Client: My target is a thioredoxin-like protein from Strongyloides. What chemical problem does the site pose?

Consultant: It mixes exposed greasy side chains with charged groups and loop backbone. A binder has to cover the former while offering partners to polar groups that would otherwise face water.

Client: The target sequence is: MLPHLQNGWQVDQAILSEEDRVVVIRFGHDWDTQCMKMDETLFKIANKIKNFAVIYLVDITQVPCFNVMYELYDPVTVMFFFRNKHIMVDLGTGNNNKINWPIENGQELIDIIETVYRGARKGRGLVVSPKDYSTKYKY

My starting minibinder, 71 residues long, is: PERRRREREIEQMVAMEMPRLIYVIKRYRENPGTDENEFDRRVIISILRQLLEYRPGDEILRRLLEEYERR

The predicted pose of the binder on its target:
Amino acid sequence: MLPHLQNGWQVDQAILSEEDRVVVIRFGHDWDTQCMKMDETLFKIANKIKNFAVIYLVDITQVPCFNVMYELYDPVTVMFFFRNKHIMVDLGTGNNNKINWPIENGQELIDIIETVYRGARKGRGLVVSPKDYSTKYKY
Amino acid sequence: PERRRREREIEQMVAMEMPRLIYVIKRYRENPGTDENEFDRRVIISILRQLLEYRPGDEILRRLLEEYERR
Repeated sequence: MLPHLQNGWQVDQAILSEEDRVVVIRFGHDWDTQCMKMDETLFKIANKIKNFAVIYLVDITQVPCFNVMYELYDPVTVMFFFRNKHIMVDLGTGNNNKINWPIENGQELIDIIETVYRGARKGRGLVVSPKDYSTKYKY
Repeated sequence: PERRRREREIEQMVAMEMPRLIYVIKRYRENPGTDENEFDRRVIISILRQLLEYRPGDEILRRLLEEYERR
């Protein structure tokens, strides 16, 4: 089971406390079908990425304090943080702030998280995804 | 061209971090005397330092950072 953060303090503690790993947060609900798909992928890759990333789950009803600021209106949202900084990812979708659909291919998600890690360690706040997702949502 | 790309990146990062800073400052001020309060101070300092890397001449942010570092 992936760990849950239970309140806003725990979320900020998780984001600040990792000095050398990407903090990956899935906002949503465990019972949501899209979250279930994303959580399956996150669970399968968690051990493979543990040297450079940590994964947390947040229920957006239990912990509502980030909903407005992060626009958590989609069924599933995954965001990335490094050393207390939100890391943007250009996925080709026009929304660099989050992944708001389930990625079902584990290697694709590993590649994104690794790209975030490498860029963020160099001080970047924005990285470019190794795969372009523009055709997934256009046409 | 690279300069404009960097400036847009900075604007996006500030836009994401400012609401969080404001929220945590409010939470800090409303909850004195808790262990969470001391941790929130560290979160605030960290965000302020990052914002000042992007905007080194911002006197308001600099004064805020000095205030939070004194405690």

Consultant: Every structure and binding effect here is a computer prediction, not a measurement.

Client: In the binder's second helix, F39 rests against target Q13 and L16. What does F39L do?

Consultant: By the model, this mutant is more likely to bind, and it becomes the working design. Leucine keeps Q13 and trades L16 for target W9. Its smaller, branched side chain may fit better beside the tryptophan.

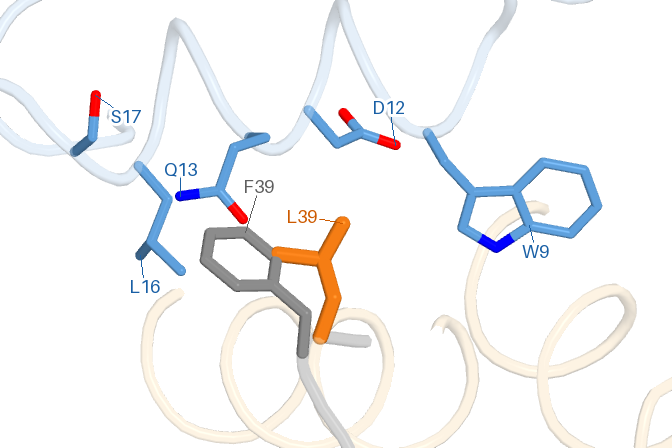
F39L near target W9, D12, Q13, L16 and S17, with the old side chain gray, the new one orange and target residues blue. These views use one predicted model apiece and draw its polar contacts as dashes; the text goes by what most predictions agree on, which may be fewer bonds.

Client: Binder R27, in the first helix, lies against target W9 and forms a salt bridge with D12. What about R27I?

Consultant: Binding becomes far less likely in the model, so R27 stays. The mutant cannot be placed reliably on the target. A plausible cause is that isoleucine has neither the reach nor the charge to pair with D12.

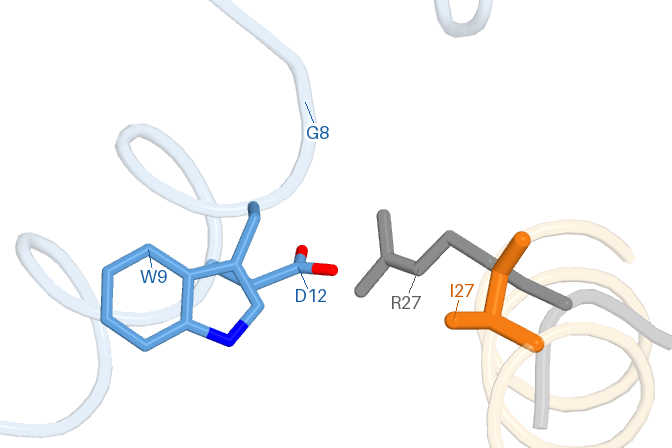
R27I beside target G8, W9 and D12.

Client: N31, in a binder loop, also touches target W9. How does N31S fare?

Consultant: It is less likely to bind, by the model, and is dropped. Serine makes no lasting contact with the target, probably because it is too short to reach the ring.

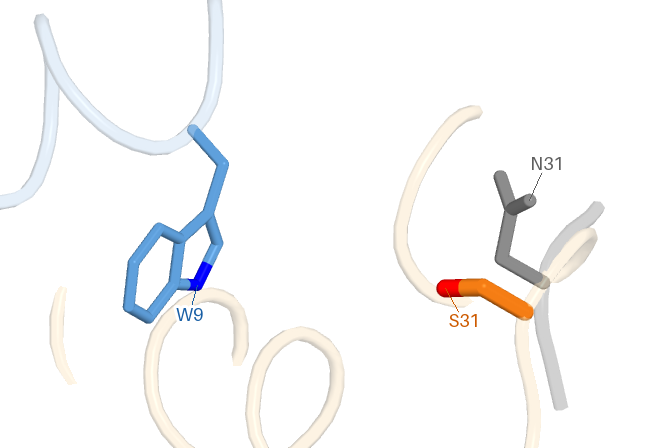
N31S with target W9.

Client: And E36P, where the binder's second helix meets target W9?

Consultant: The model rates it less likely to bind, so E36 remains. Proline still touches W9, so the contacts don't explain the result. Its rigid ring and missing amide hydrogen might disturb the local backbone.

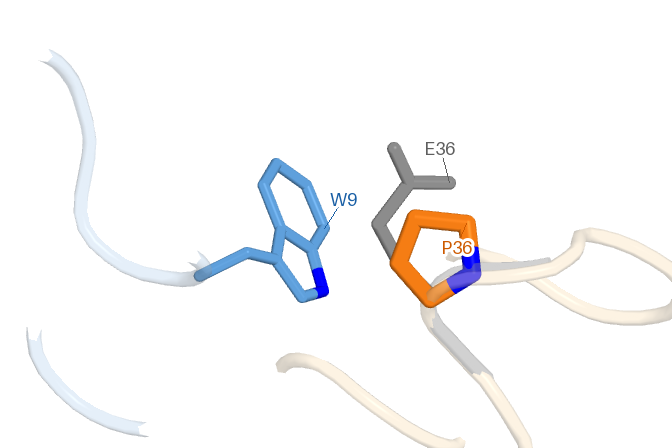
E36P next to target W9.

Client: Binder L39 now sits against target W9 and Q13. What happens with L39Y?

Consultant: That mutant is predicted to be far less likely to bind, and leucine is kept. Tyrosine touches target Q13 and L16 but leaves W9, resembling the original phenylalanine. An aromatic ring may fit poorly here, and the hydroxyl could add a cost for shedding water.

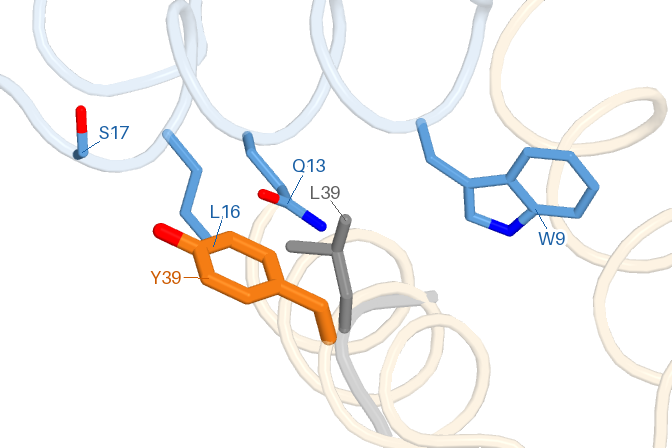
L39Y among target W9, Q13, L16 and S17.

Client: E9, in the binder's first helix, forms a salt bridge with target R124, hydrogen-bonds to the backbone of G125 and L126, and leans on L126. What about E9Q?

Consultant: The modelled likelihood of binding hardly moves, and E9 stays. Glutamine retains only the nonpolar contact with L126. The lost polar interactions may be worth little because water competes for them.

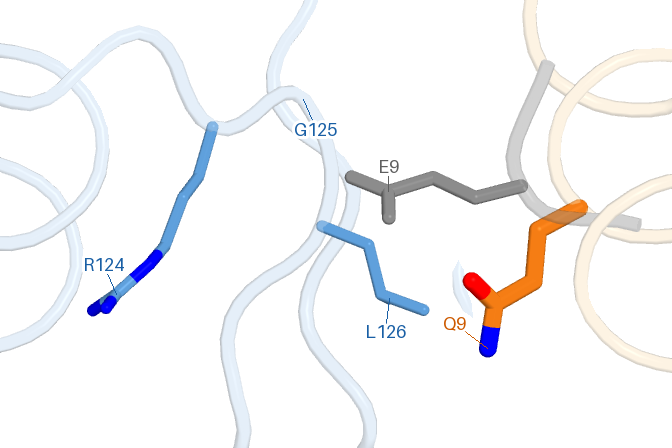
E9Q near target R124, G125 and L126.

Client: Could tyrosine stand in for binder R27 against target W9 and D12, as R27Y?

Consultant: By the model, it is far less likely to bind, and it is set aside. No dependable bound arrangement emerges. Tyrosine could in principle stack with tryptophan, but it cannot form the salt bridge, which seems the important loss.

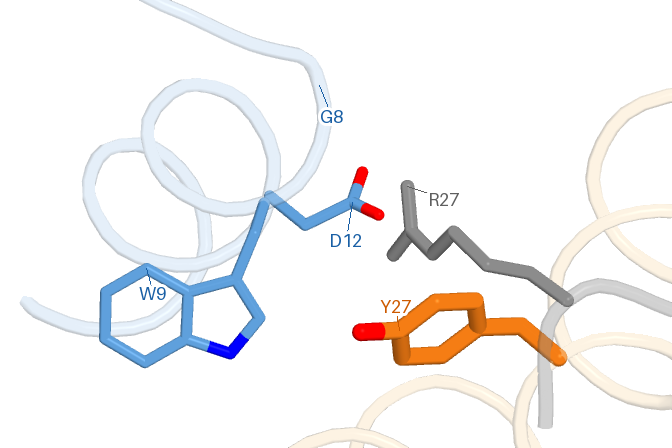
R27Y with target G8, W9 and D12.

Client: E9K reverses the binder's charge beside target R124, G125 and L126. What follows?

Consultant: The mutant is about as likely to bind as the working design, by the model, so E9 is retained. Lysine just touches L126. Since negative, neutral and positive side chains fare alike, charge appears unimportant here.

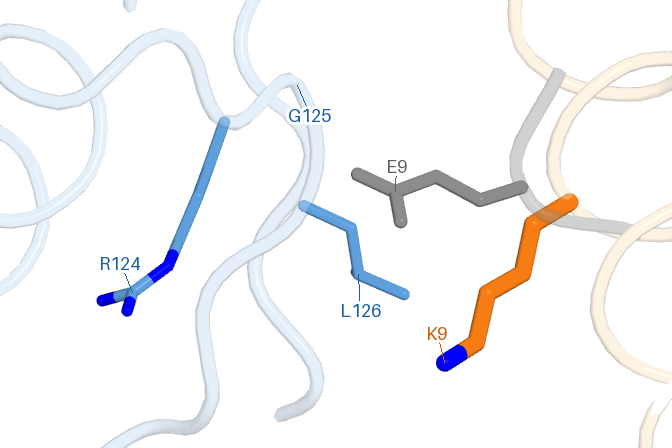
E9K beside target R124, G125 and L126.

Client: M16, in the binder's first helix, nestles against target Y70, H86 and N97. How does M16A do?

Consultant: Predicted binding is less likely, and methionine stays. Alanine only grazes target H86 and M88, although the backbone of binder V43 gains a hydrogen bond to target N84. Removing the long, flexible side chain probably leaves a hollow unfilled.

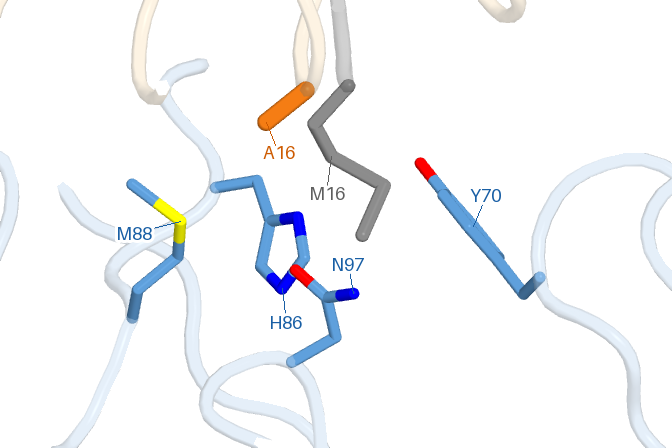
M16A among target Y70, H86, M88 and N97.

Client: Q50, in the binder's second helix, hydrogen-bonds to the backbone of target R83 and touches K85. What does Q50N give?

Consultant: It gives a mutant that the model finds more likely to bind, so the working design is now F39L/Q50N. Asparagine keeps those contacts and adds a hydrogen bond to the backbone of target N84. Elsewhere, the backbone of binder V43 bonds to N84, and binder Y54 meets target K85. The shorter amide may let the helix settle closer to this loop.

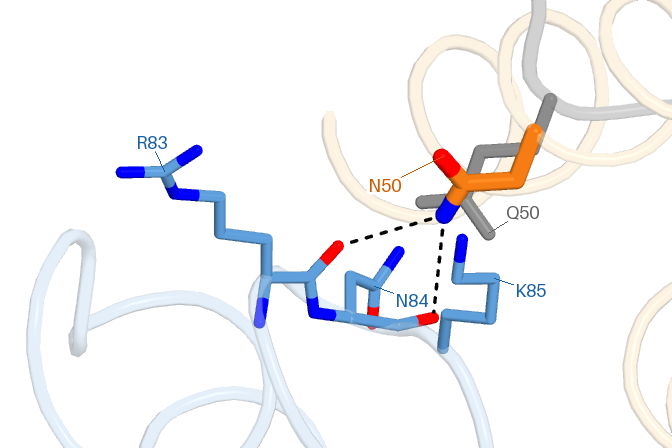
Q50N alongside target R83, N84 and K85.

Client: Binder R27 still touches target W9 and pairs with D12. What does R27Y do on this background?

Consultant: Again the model makes binding far less likely, and arginine is kept. Tyrosine holds no persistent target contact, and binder D40 sits close to target D12. Arginine may therefore both pair with D12 and offset repulsion between these acids.

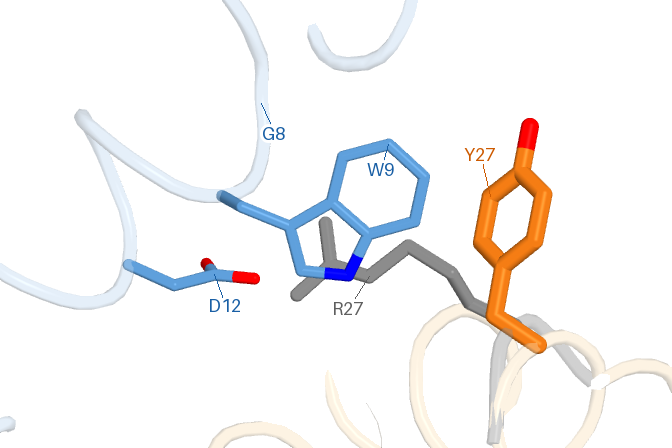
R27Y near target G8, W9 and D12.

Client: R20, in the binder's first helix, forms a salt bridge with target D12, touches I15 and M69, and hydrogen-bonds to the backbone and side chain of N84. What about R20I?

Consultant: This mutant is far less likely to bind, by the model, and is discarded. Isoleucine touches target M69 and Y70, and binder P19 also reaches M69, but arginine's polar links vanish. Binder V43 loses its bond to N84, and binder D40 lies near D12. Greasy contact apparently cannot replace a charged group that ties a target helix to a loop.

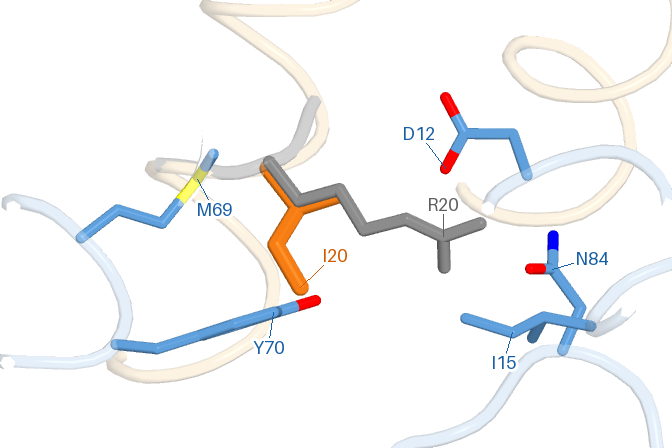
R20I amid target D12, I15, M69, Y70 and N84.

Client: N37, in the binder's second helix, has no regular partner on the target. Does N37Q matter?

Consultant: The predicted chance of binding is essentially unchanged, so N37 remains. Glutamine finds no partner either. Binder V43 gains contact with target D12, while binder N50 loses its bond to the N84 backbone, suggesting that this bond alone doesn't account for the benefit of Q50N.

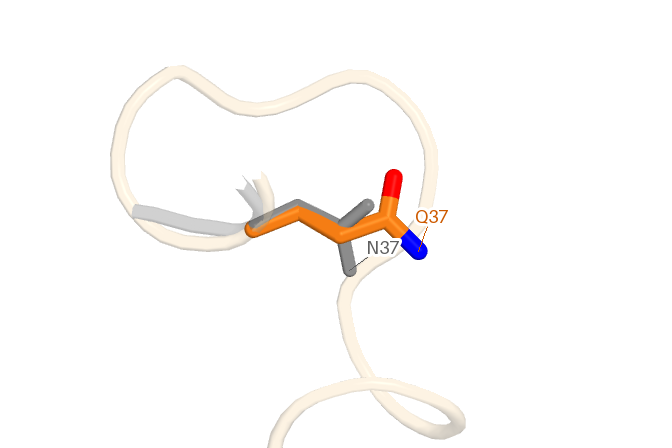
N37Q, with no target residue close enough to draw.

Client: Y23, in the binder's first helix, covers target C65 and M69. And Y23T?

Consultant: The replacement leaves the design less likely to bind in the model, so tyrosine stays. Threonine reaches only M69, binder R20 loses its own contact with M69, and binder D40 comes near target D12. The broad ring probably covers this sulfur-containing patch in a way that a small side chain cannot.

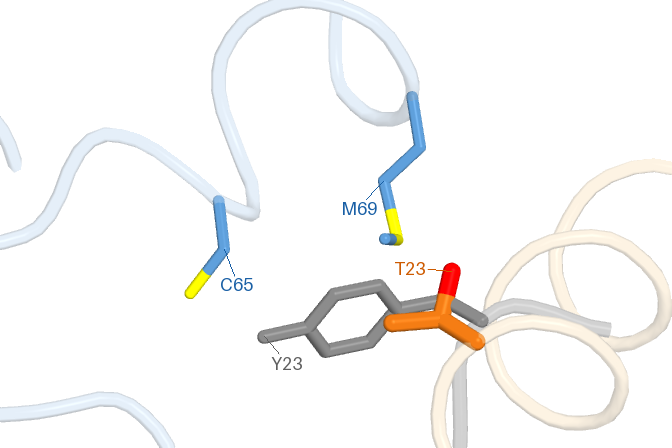
Y23T against target C65 and M69.

Client: E17, in the same binder helix, hydrogen-bonds to the backbone of target H86. How does E17R compare?

Consultant: It is less likely to bind, by the model, and is not adopted. Arginine also bonds to the H86 backbone, so the local contact doesn't explain it. However, binder N50 loses its bonds to target R83 and N84, and binder Y54 leaves K85. A positive charge might unsettle the fit against this basic loop.

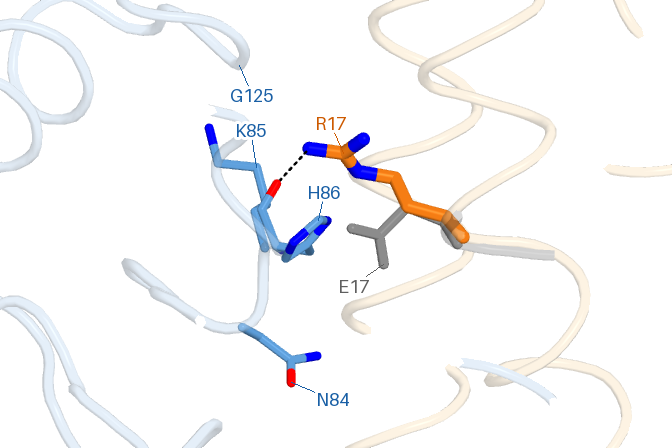
E17R near target N84, K85, H86 and G125.

Client: What about N31Y, at the binder loop position touching target W9?

Consultant: The model sees binding as about equally likely, and N31 is kept. Tyrosine also touches W9. Taken with the serine mutant, this suggests that reaching the ring matters, while extra bulk adds little.

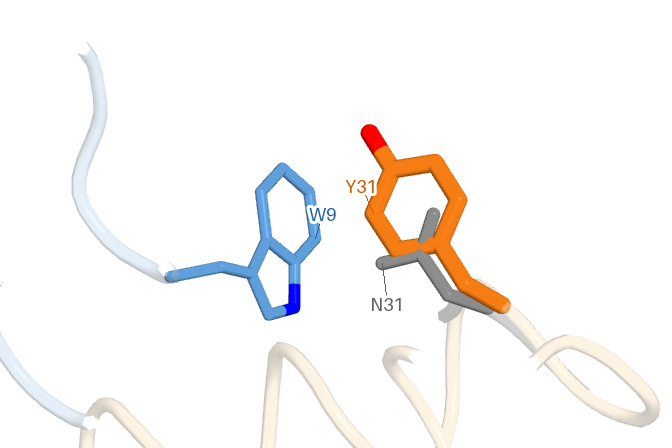
N31Y beside target W9.

Client: Which design comes out best overall?

Consultant: F39L/Q50N, which by the model is far more likely to bind than the start and has a confidently predicted interface. Its sequence is: PERRRREREIEQMVAMEMPRLIYVIKRYRENPGTDENELDRRVIISILRNLLEYRPGDEILRRLLEEYERR

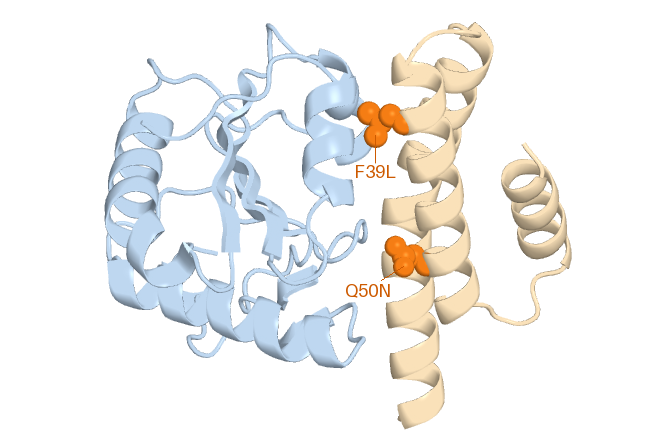
The whole final complex, with the target pale blue, the binder pale orange and the F39L/Q50N side chains as orange spheres.

Client: So what does this target want from a binder?

Consultant: The predictions favor arginines at binder positions 20 and 27, both paired with target D12, with the first also bonding to N84 and the second lying against W9. Around them, they favor substantial side chains for packing: binder M16 against target Y70 and H86, and binder Y23 over target C65 and M69. Beside target W9, they prefer leucine at binder position 39 and a side chain at 31 long enough to reach the ring. Along the target loop from R83 to H86, they favor a short amide at binder position 50 and glutamate over arginine at 17.

Binder positions 9 and 37 tolerate the replacements tried. The predictions argue against giving up either arginine for an uncharged residue, shrinking binder residue 16, 23 or 31, and placing proline at 36 or an aromatic ring at 39.